A binder for this site on Prp, the ribosomal processing cysteine protease of Bacillus, faced a chemically mixed surface. The largely helical site placed small and polar residues beside aliphatic, aromatic and charged ones, so a partner had to fit an uneven shape while compensating for the water it displaced. All structures and binding outcomes described here were computational predictions, and none came from an assay.

Target sequence: MISISILHNNLDHINGFIVDGHANYSSYGEDIVCASVSTITIGTVNAIERFCQVKMQTEVRDGYLKAIIPIDRNDKKGFSKSGHDIQLLLQSMAYTLRDLEKTYAKHIRITTKNI

Starting minibinder, 67 residues: SRDEEIARRIEELFRRLFELLGRPDGDEDEIRRIFRELARLFQENPEFLPEYMPEFMRALREAAKRQ

Folding the sequences together gives this model.
Amino acid sequence: MISISILHNNLDHINGFIVDGHANYSSYGEDIVCASVSTITIGTVNAIERFCQVKMQTEVRDGYLKAIIPIDRNDKKGFSKSGHDIQLLLQSMAYTLRDLEKTYAKHIRITTKNI
Amino acid sequence: SRDEEIARRIEELFRRLFELLGRPDGDEDEIRRIFRELARLFQENPEFLPEYMPEFMRALREAAKRQ
């Protein structure tokens, strides 16, 4: 079971996410699910860094990834386009993860957390 | 170019993947290996992910049917 928490701020924007749990690599379906979740989540983190020039703050340990948008509140006015692009990428990630959850409902649980 | 080489590799992997997924007796170890290689390519080259996401999700749905 892979638990995915989508972290929202008070404006209902996605501020980050947490992926927790390992798929056991003892079964065919679990290996594919693990690779797919990693592709969608890590791929989105890397896309945000490459296209938006924003490095998400990450906490990584065995079977755990937390990634948070580093928000400089003094510079938000200068990042209006980047902020829109970051939200588009994170919303696309969340949509794709929910679609994956429908296909692999026994392996993935997605929740939304307000922070 | 490097981008053209990466794109050709991704497309080759999807072509092979759908061939395997379309066969009842498709090699399950090769299917797993292709998903891992695609994941590696997309993590290292995230600019390709939006373009190929529909094919990636279709492959995942086809793989789920084999379980």

The binder met the target through its second and third helices. At each step, a script applied one or more mutations to the best design so far. All mutations were in the binder, and residues of Prp are identified as the target's.

## Step 1: Arg61His

Arg61, in the third helix, lay at the edge of contact with target Asp99 and Thr103. Replacing it with histidine left predicted affinity about the same, and the starting design was retained. His61 grazed only Thr103, which suggested that the arginine's charge had contributed little in this setting.

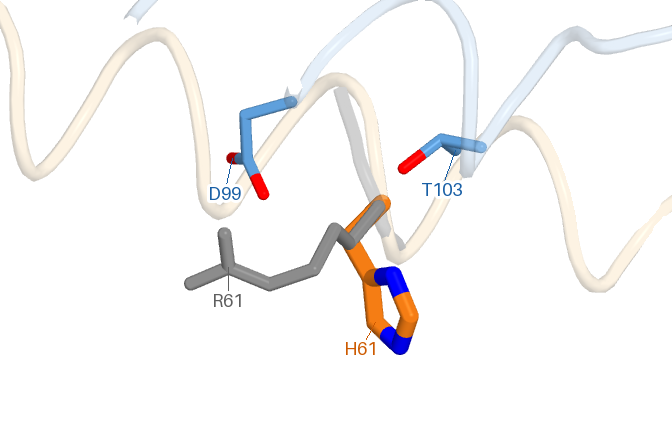
Arg61His beside target Asp99 and Thr103, with the old side chain in gray, the new one in orange and target residues in blue. Only one of the repeated predictions is pictured each time, with dashes for its possible hydrogen bonds; the text goes by what most predictions agree on, which may be fewer bonds.

## Step 2: Glu47Leu, Phe56Asp and Arg61Ile

In the third helix, Glu47 formed a salt bridge with target Arg50 and rested against target Phe51, Phe56 covered target Ser36 and Thr39, and Arg61 was marginal. The triple mutant was far less likely to bind, by the model, and could not be placed reliably. Losing an ion pair and bringing a carboxylate into a packed position were both plausible costs, but the step did not separate them.

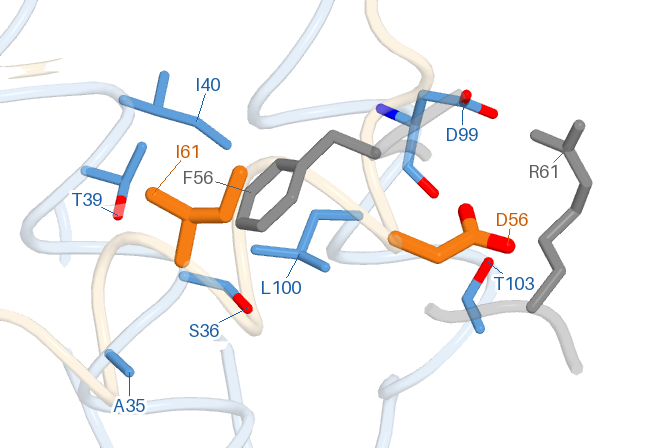
Phe56Asp and Arg61Ile laid onto the earlier design's pose, near target Ser36, Thr39, Asp99 and Thr103.

## Step 3: Leu49Ala

Leu49, in the third helix, brushed target Thr39 and Gly43. Shortening it to alanine was expected neither to help nor to hurt, and the mutation was not kept. Ala49 made no persistent contact, and binder Met53 lost its packing against target Thr96. Neither contact appeared essential at this stage.

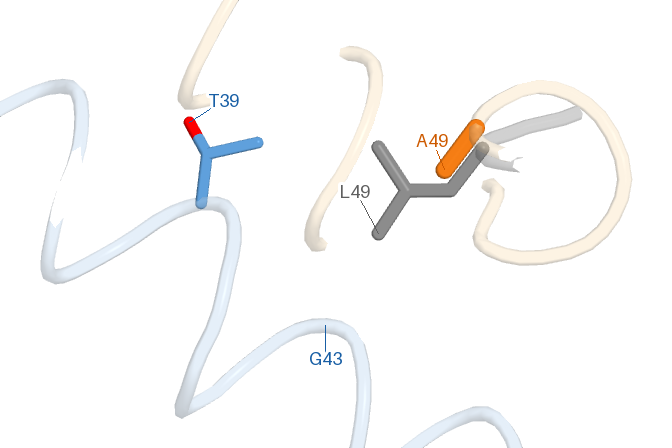
Leu49Ala with target Thr39 and Gly43.

## Step 4: Phe56Leu

The Phe56 ring, which lay over target Ser36 and Thr39, was exchanged for leucine. The modelled interaction was essentially unchanged, and phenylalanine stayed. Leu56 only skimmed Thr39, implying that a smaller nonpolar side chain could serve without reproducing all of the ring's packing.

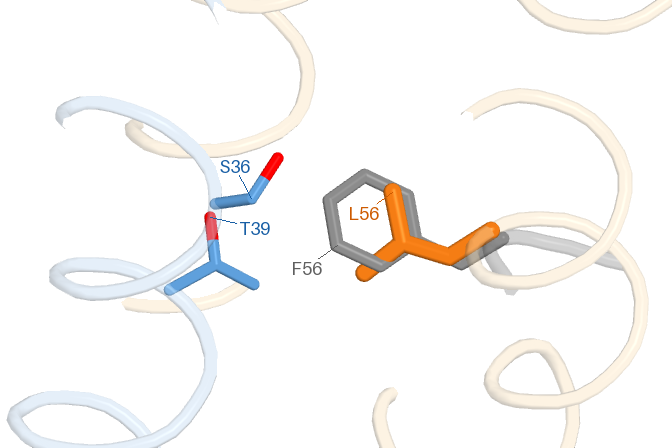
Phe56Leu with target Ser36 and Thr39.

## Step 5: Gln43Phe, Glu47Arg and Leu49Val

Gln43, near the end of the second helix, contacted target Ile42 and made a backbone hydrogen bond to target Asn46. Glu47 paired with target Arg50, while Leu49 lightly touched target Thr39 and Gly43. Together, the mutations were expected to reduce affinity and were discarded. No dependable binding geometry emerged. Repulsion between the new arginine and target Arg50, or crowding by the new ring, might have contributed.

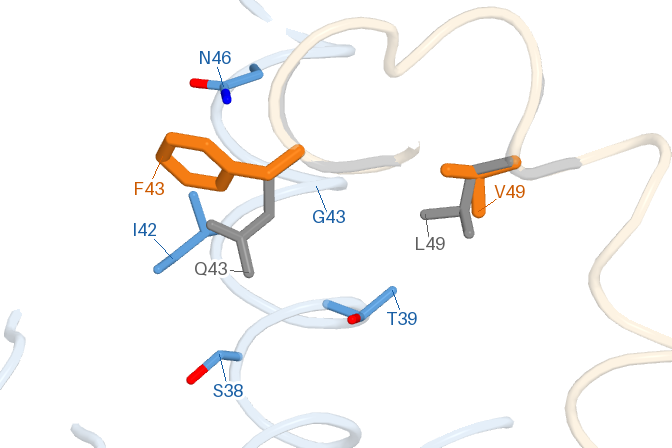
Gln43Phe and Leu49Val laid onto the earlier design's pose, near target Thr39, Ile42, Gly43 and Asn46.

## Step 6: Glu51Leu and Arg61Lys

Glu51, in the third helix, had no stable contact with the target, and Arg61 only just reached target Asp99 and Thr103. This pair of mutations was expected to enhance affinity, and both were carried forward. Leu51 remained out of contact and Lys61 was as peripheral as the arginine had been, so the contacts did not explain the gain or assign it to either mutation.

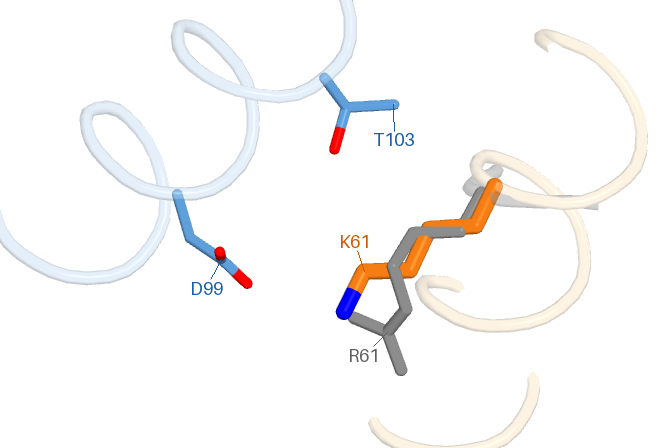
Arg61Lys with target Asp99 and Thr103.

## Step 7: Gln43Arg and Ala63Leu

Gln43 engaged target Ile42 and Asn46, whereas Ala63, late in the third helix, sat loosely near target Tyr28, Ile32 and Tyr104. With both replaced, the modelled interaction became weaker, and the pair was dropped.

Arg43 kept only glancing contact with target Thr39 and Asn46, and binder Leu60 stopped packing against target Tyr104. New contacts did form: binder Leu63, Leu49 and Met57 met target Ile32, Gly43 and Thr96, respectively, and Lys61 made a salt bridge with target Asp99. These additions apparently failed to offset the losses.

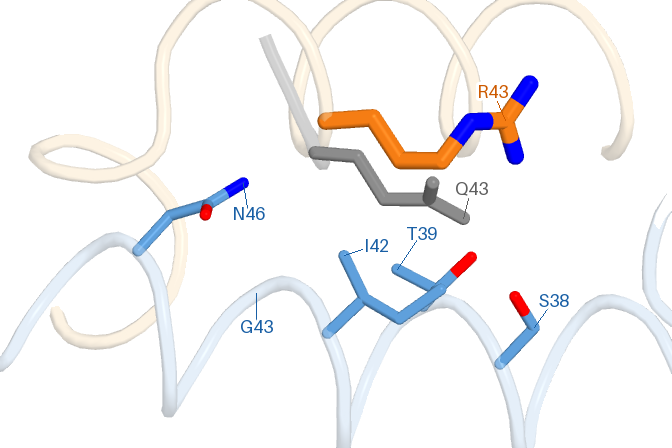
Gln43Arg with target Ser38, Thr39, Ile42, Gly43 and Asn46.

## Step 8: Phe14Leu, Leu17Ala and Met53Leu

Phe14 and Leu17 belonged to the first helix and had no lasting target contact, while Met53, in the third, rested on target Thr96. By the model, the variant was more likely to bind, and it became the best design so far. Leu53 preserved the Thr96 contact and binder Met57 joined it, while positions 14 and 17 stayed off the interface. Repacking within the binder might have improved its fit, although no single mutation could be credited.

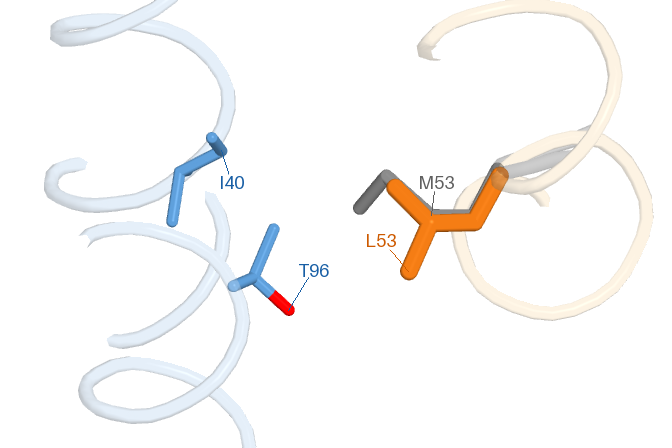
Met53Leu with target Ile40 and Thr96.

## Step 9: Leu21Trp

Leu21, in the first helix, made slight contact with target Tyr28. Tryptophan there was expected to hurt considerably and was not adopted. The indole gained no closer hold on Tyr28, and binder Arg66 lost its packing against that ring. The added bulk possibly disturbed the arrangement of the binder's helices.

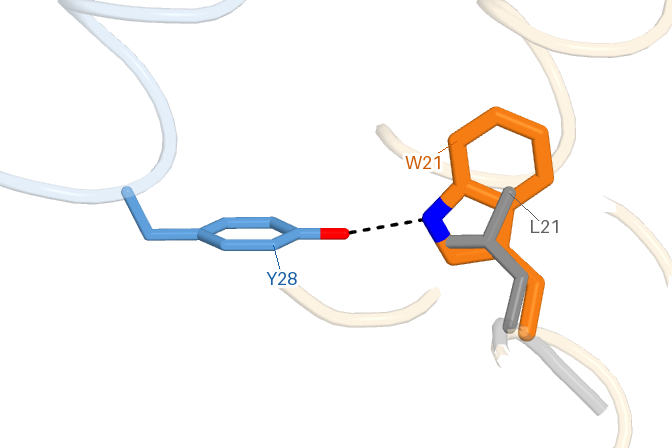
Leu21Trp with target Tyr28.

## Step 10: Phe35Arg

Phe35, midway along the second helix, lay against target Ile32. Its mutation to arginine was expected to reduce affinity sharply, so phenylalanine was retained. The model gave no trustworthy bound arrangement. A likely difficulty was that the aliphatic Ile32 side chain could offer nothing in return for stripping water from a charged guanidinium group.

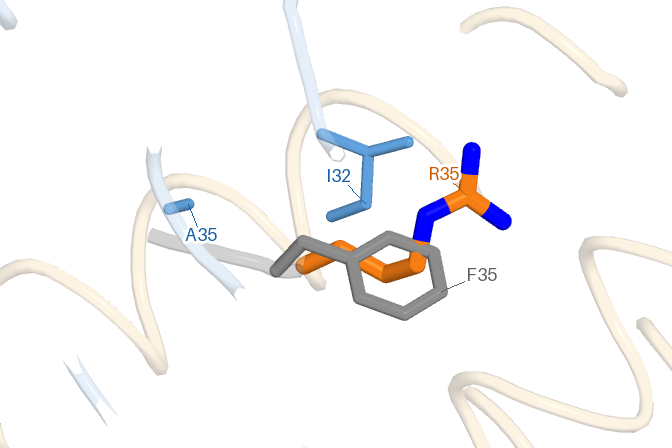
Phe35Arg with target Ile32 and Ala35.

## Step 11: Gln43Trp

In the best design so far, Gln43 touched target Ser38 and Ile42 and held its backbone hydrogen bond to target Asn46. Tryptophan made the modelled interaction much weaker and was rejected.

Trp43 kept those contacts, added packing against target Thr39 and hydrogen-bonded to the backbone of Ser38. Elsewhere, however, the salt bridge from binder Arg36 to target Asp31 disappeared, as did the packing of Ala39 on target Ala35 and of Gln67 on target Tyr28. Accommodating the large ring may have shifted the second helix at the expense of the wider interface.

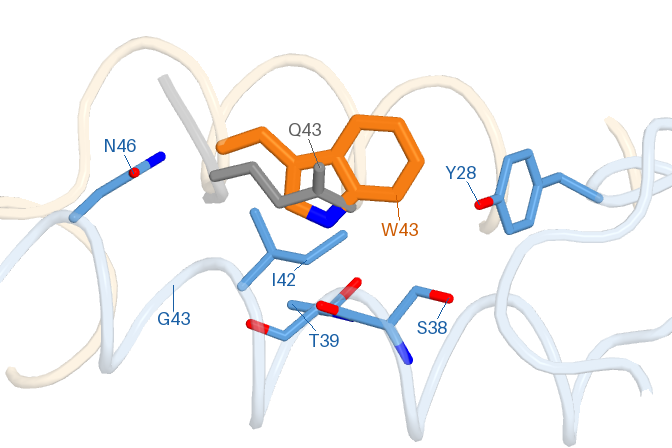
Gln43Trp with target Tyr28, Ser38, Thr39, Ile42 and Asn46.

## Step 12: Phe35Tyr and Glu44Arg

Phe35 contacted target Ile32, and Glu44, at the end of the second helix, scarcely reached target Arg50. The double mutant was much less likely to bind, by the model, and was set aside. Tyr35 still met Ile32 and Arg44 still grazed Arg50, while binder Gln67 lost contact with target Tyr28. A partly buried hydroxyl or neighbouring positive charges could have been responsible, but neither was tested alone.

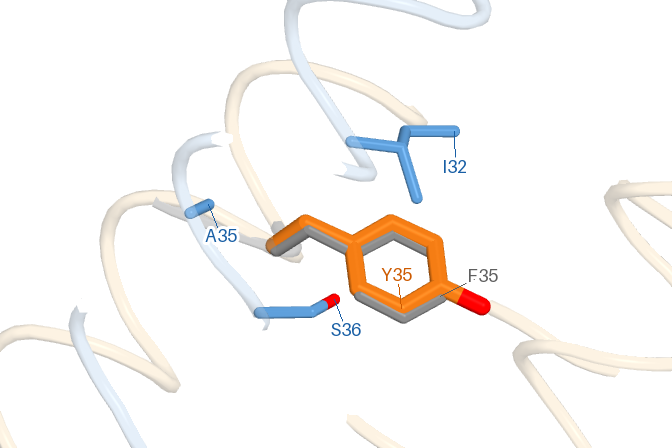
Phe35Tyr with target Ile32, Ala35 and Ser36.

## Step 13: Pro50Phe

Pro50, early in the third helix, had no sustained contact with the target. Phenylalanine in its place was expected to enhance affinity greatly and was carried forward.

The new ring packed against target Ala47 and Leu89. Binder Leu49 moved its contact from target Thr39 to Gly43, and Gln67 left target Tyr28. The gain most plausibly came from covering a nonpolar patch that proline had not reached. Restoring a backbone amide hydrogen, which proline lacks, might also have steadied the helix.

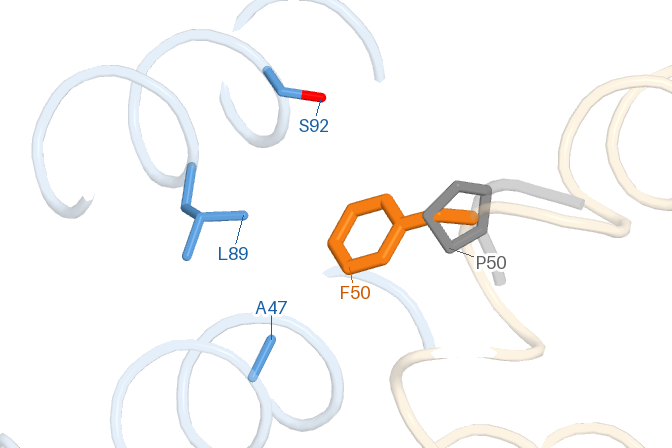
Pro50Phe with target Ala47, Leu89 and Ser92.

## Step 14: Gln43Met, Glu44Met and Pro46Glu

These mutations clustered where the second helix turned into the third. Gln43 engaged target Ile42 and Asn46, Glu44 made a backbone hydrogen bond to target Arg50, and Pro46 nestled against target Asn46, Ala47 and Arg50. The combination was expected to hurt substantially and was not kept.

Met43 retained the glutamine's contacts and added target Thr39, while Glu46 added target Gly43 and a salt bridge with Arg50. Met44 disengaged, and binder Leu49 lost target Gly43. Altered geometry at the turn was a possible cause, with no one mutation isolated.

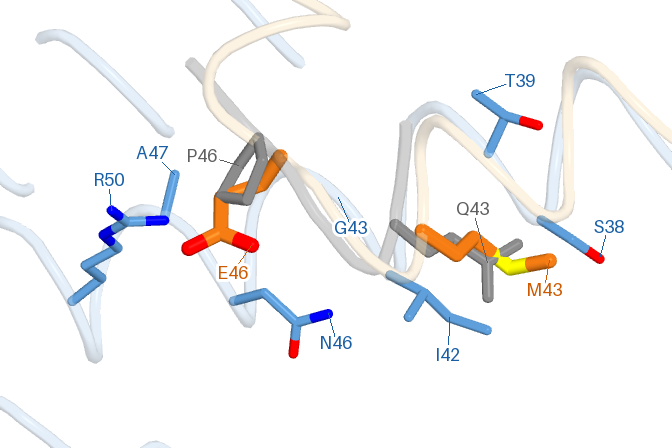
Pro46Glu and Gln43Met with target Thr39, Ile42, Gly43, Asn46, Ala47 and Arg50.

## Step 15: Phe56His

Phe56, still spanning target Ser36 and Thr39, was changed to histidine. The modelled interaction weakened, leaving the best design so far in place. His56 packed against Thr39 alone. Because leucine had been tolerated with even less contact, albeit in an earlier design, the polarity of the imidazole seemed a better explanation than its size.

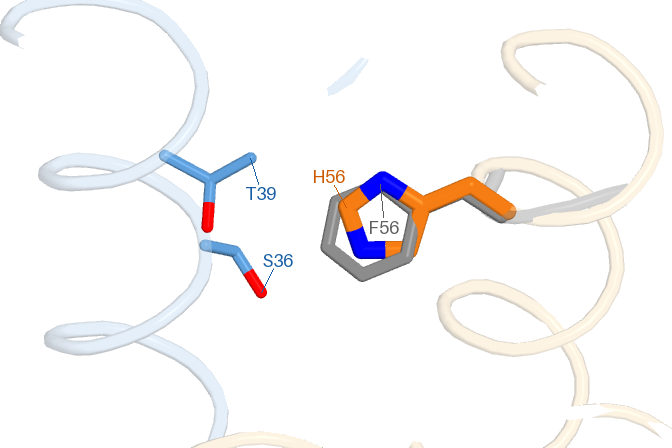
Phe56His with target Ser36 and Thr39.

## Step 16: Pro46Glu

Pro46, seated against target Asn46, Ala47 and Arg50 at the start of the third helix, was now mutated alone. Glutamate was expected to reduce affinity markedly and was discarded. It contacted Asn46 and Ala47 and formed a salt bridge with Arg50, but binder Leu49 again lost target Gly43. The ion pair apparently could not replace proline's compact, rigid ring, and this mutation could have accounted for much of the loss in step 14.

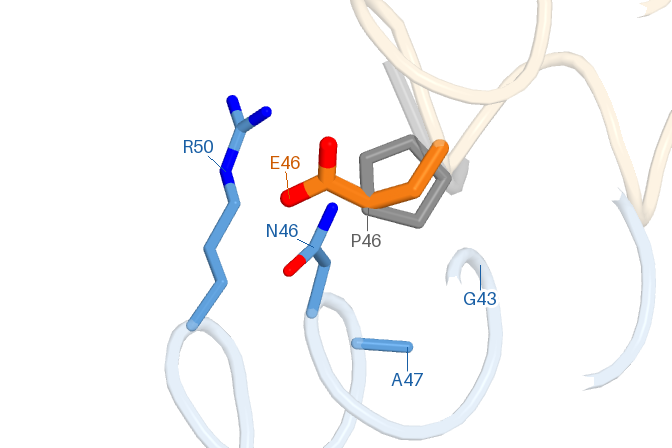
Pro46Glu with target Gly43, Asn46, Ala47 and Arg50.

## Step 17: Phe35Glu, Glu47Asn and Phe56Tyr

Phe35 rested on target Ile32, Glu47 paired with target Arg50, and Phe56 covered target Ser36 and Thr39. The resulting variant was less likely to bind, by the model, and was not adopted. Glu35 lay against target Ile32 and Ala35, Asn47 only brushed target Arg50 and Phe51, and Tyr56 kept the ring's contacts. Binder Gln43 also gained target Thr39. A charge on nonpolar surface and the missing salt bridge were reasonable suspects, although the three effects could not be separated.

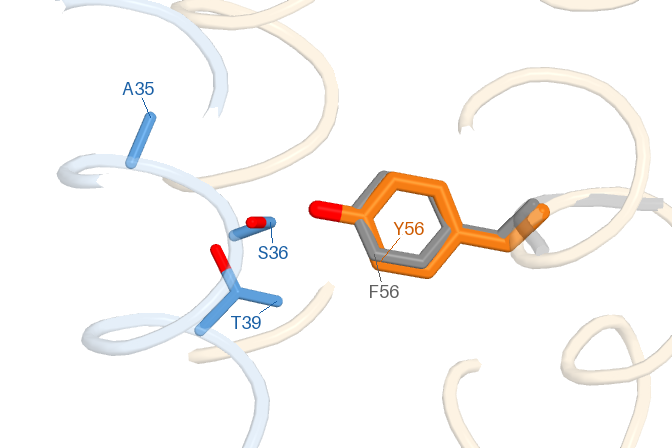
Phe56Tyr with target Ala35, Ser36 and Thr39.

## The resulting design and the target's preferences

The best design overall came from step 13 and carried Phe14Leu, Leu17Ala, Pro50Phe, Glu51Leu, Met53Leu and Arg61Lys. By the model, it was far more likely to bind than the starting design, and its interface was predicted with confidence.

Final sequence: SRDEEIARRIEELLRRAFELLGRPDGDEDEIRRIFRELARLFQENPEFLFLYLPEFMRALKEAAKRQ

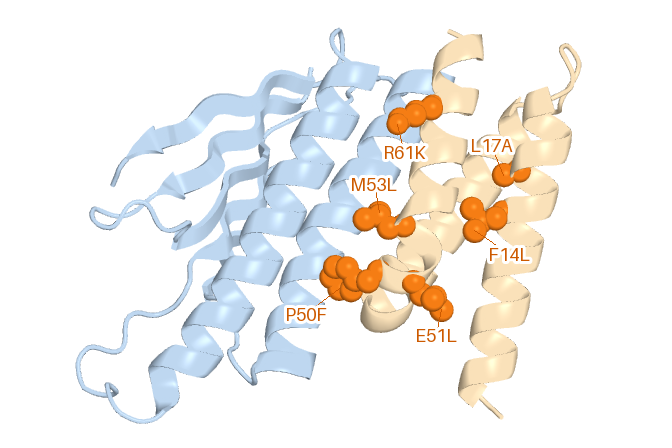
The whole final complex, with the target in pale blue, the binder in pale orange and side chains that differ from the start as orange spheres.

In this model, the binder's second helix placed Glu28, Ile31 and Arg32 against target Tyr28, with Ala39 and Phe42 on target Ala35 and Thr39. Along the third helix, Leu53, Met57, Leu60 and Ala64 covered a strip that included target Thr96, Leu100 and Tyr104. Salt bridges joined Arg32 and Arg36 to target Asp31, Glu47 to target Arg50, and Lys61 to target Asp99. Most of these positions were never varied, so their importance rested on the structure alone.

Among the positions tested, the predictions favored nonpolar side chains at 35, 50 and 56. Phenylalanine at 50, over target Ala47 and Leu89, gave the only gain traceable to a single mutation. Phenylalanine was also preferred at 35, against target Ile32, and either phenylalanine or leucine suited 56. Around the turn, the predictions favored proline at 46 and glutamine at 43, and probably glutamate at 47, although that residue was changed only in combination. They disfavored tryptophan at 21 or 43, charge at 35 or 46, and polar replacements at 56. Added contacts were not enough in themselves: the predictions favored covering more nonpolar target surface while keeping both helices and their connecting turn seated.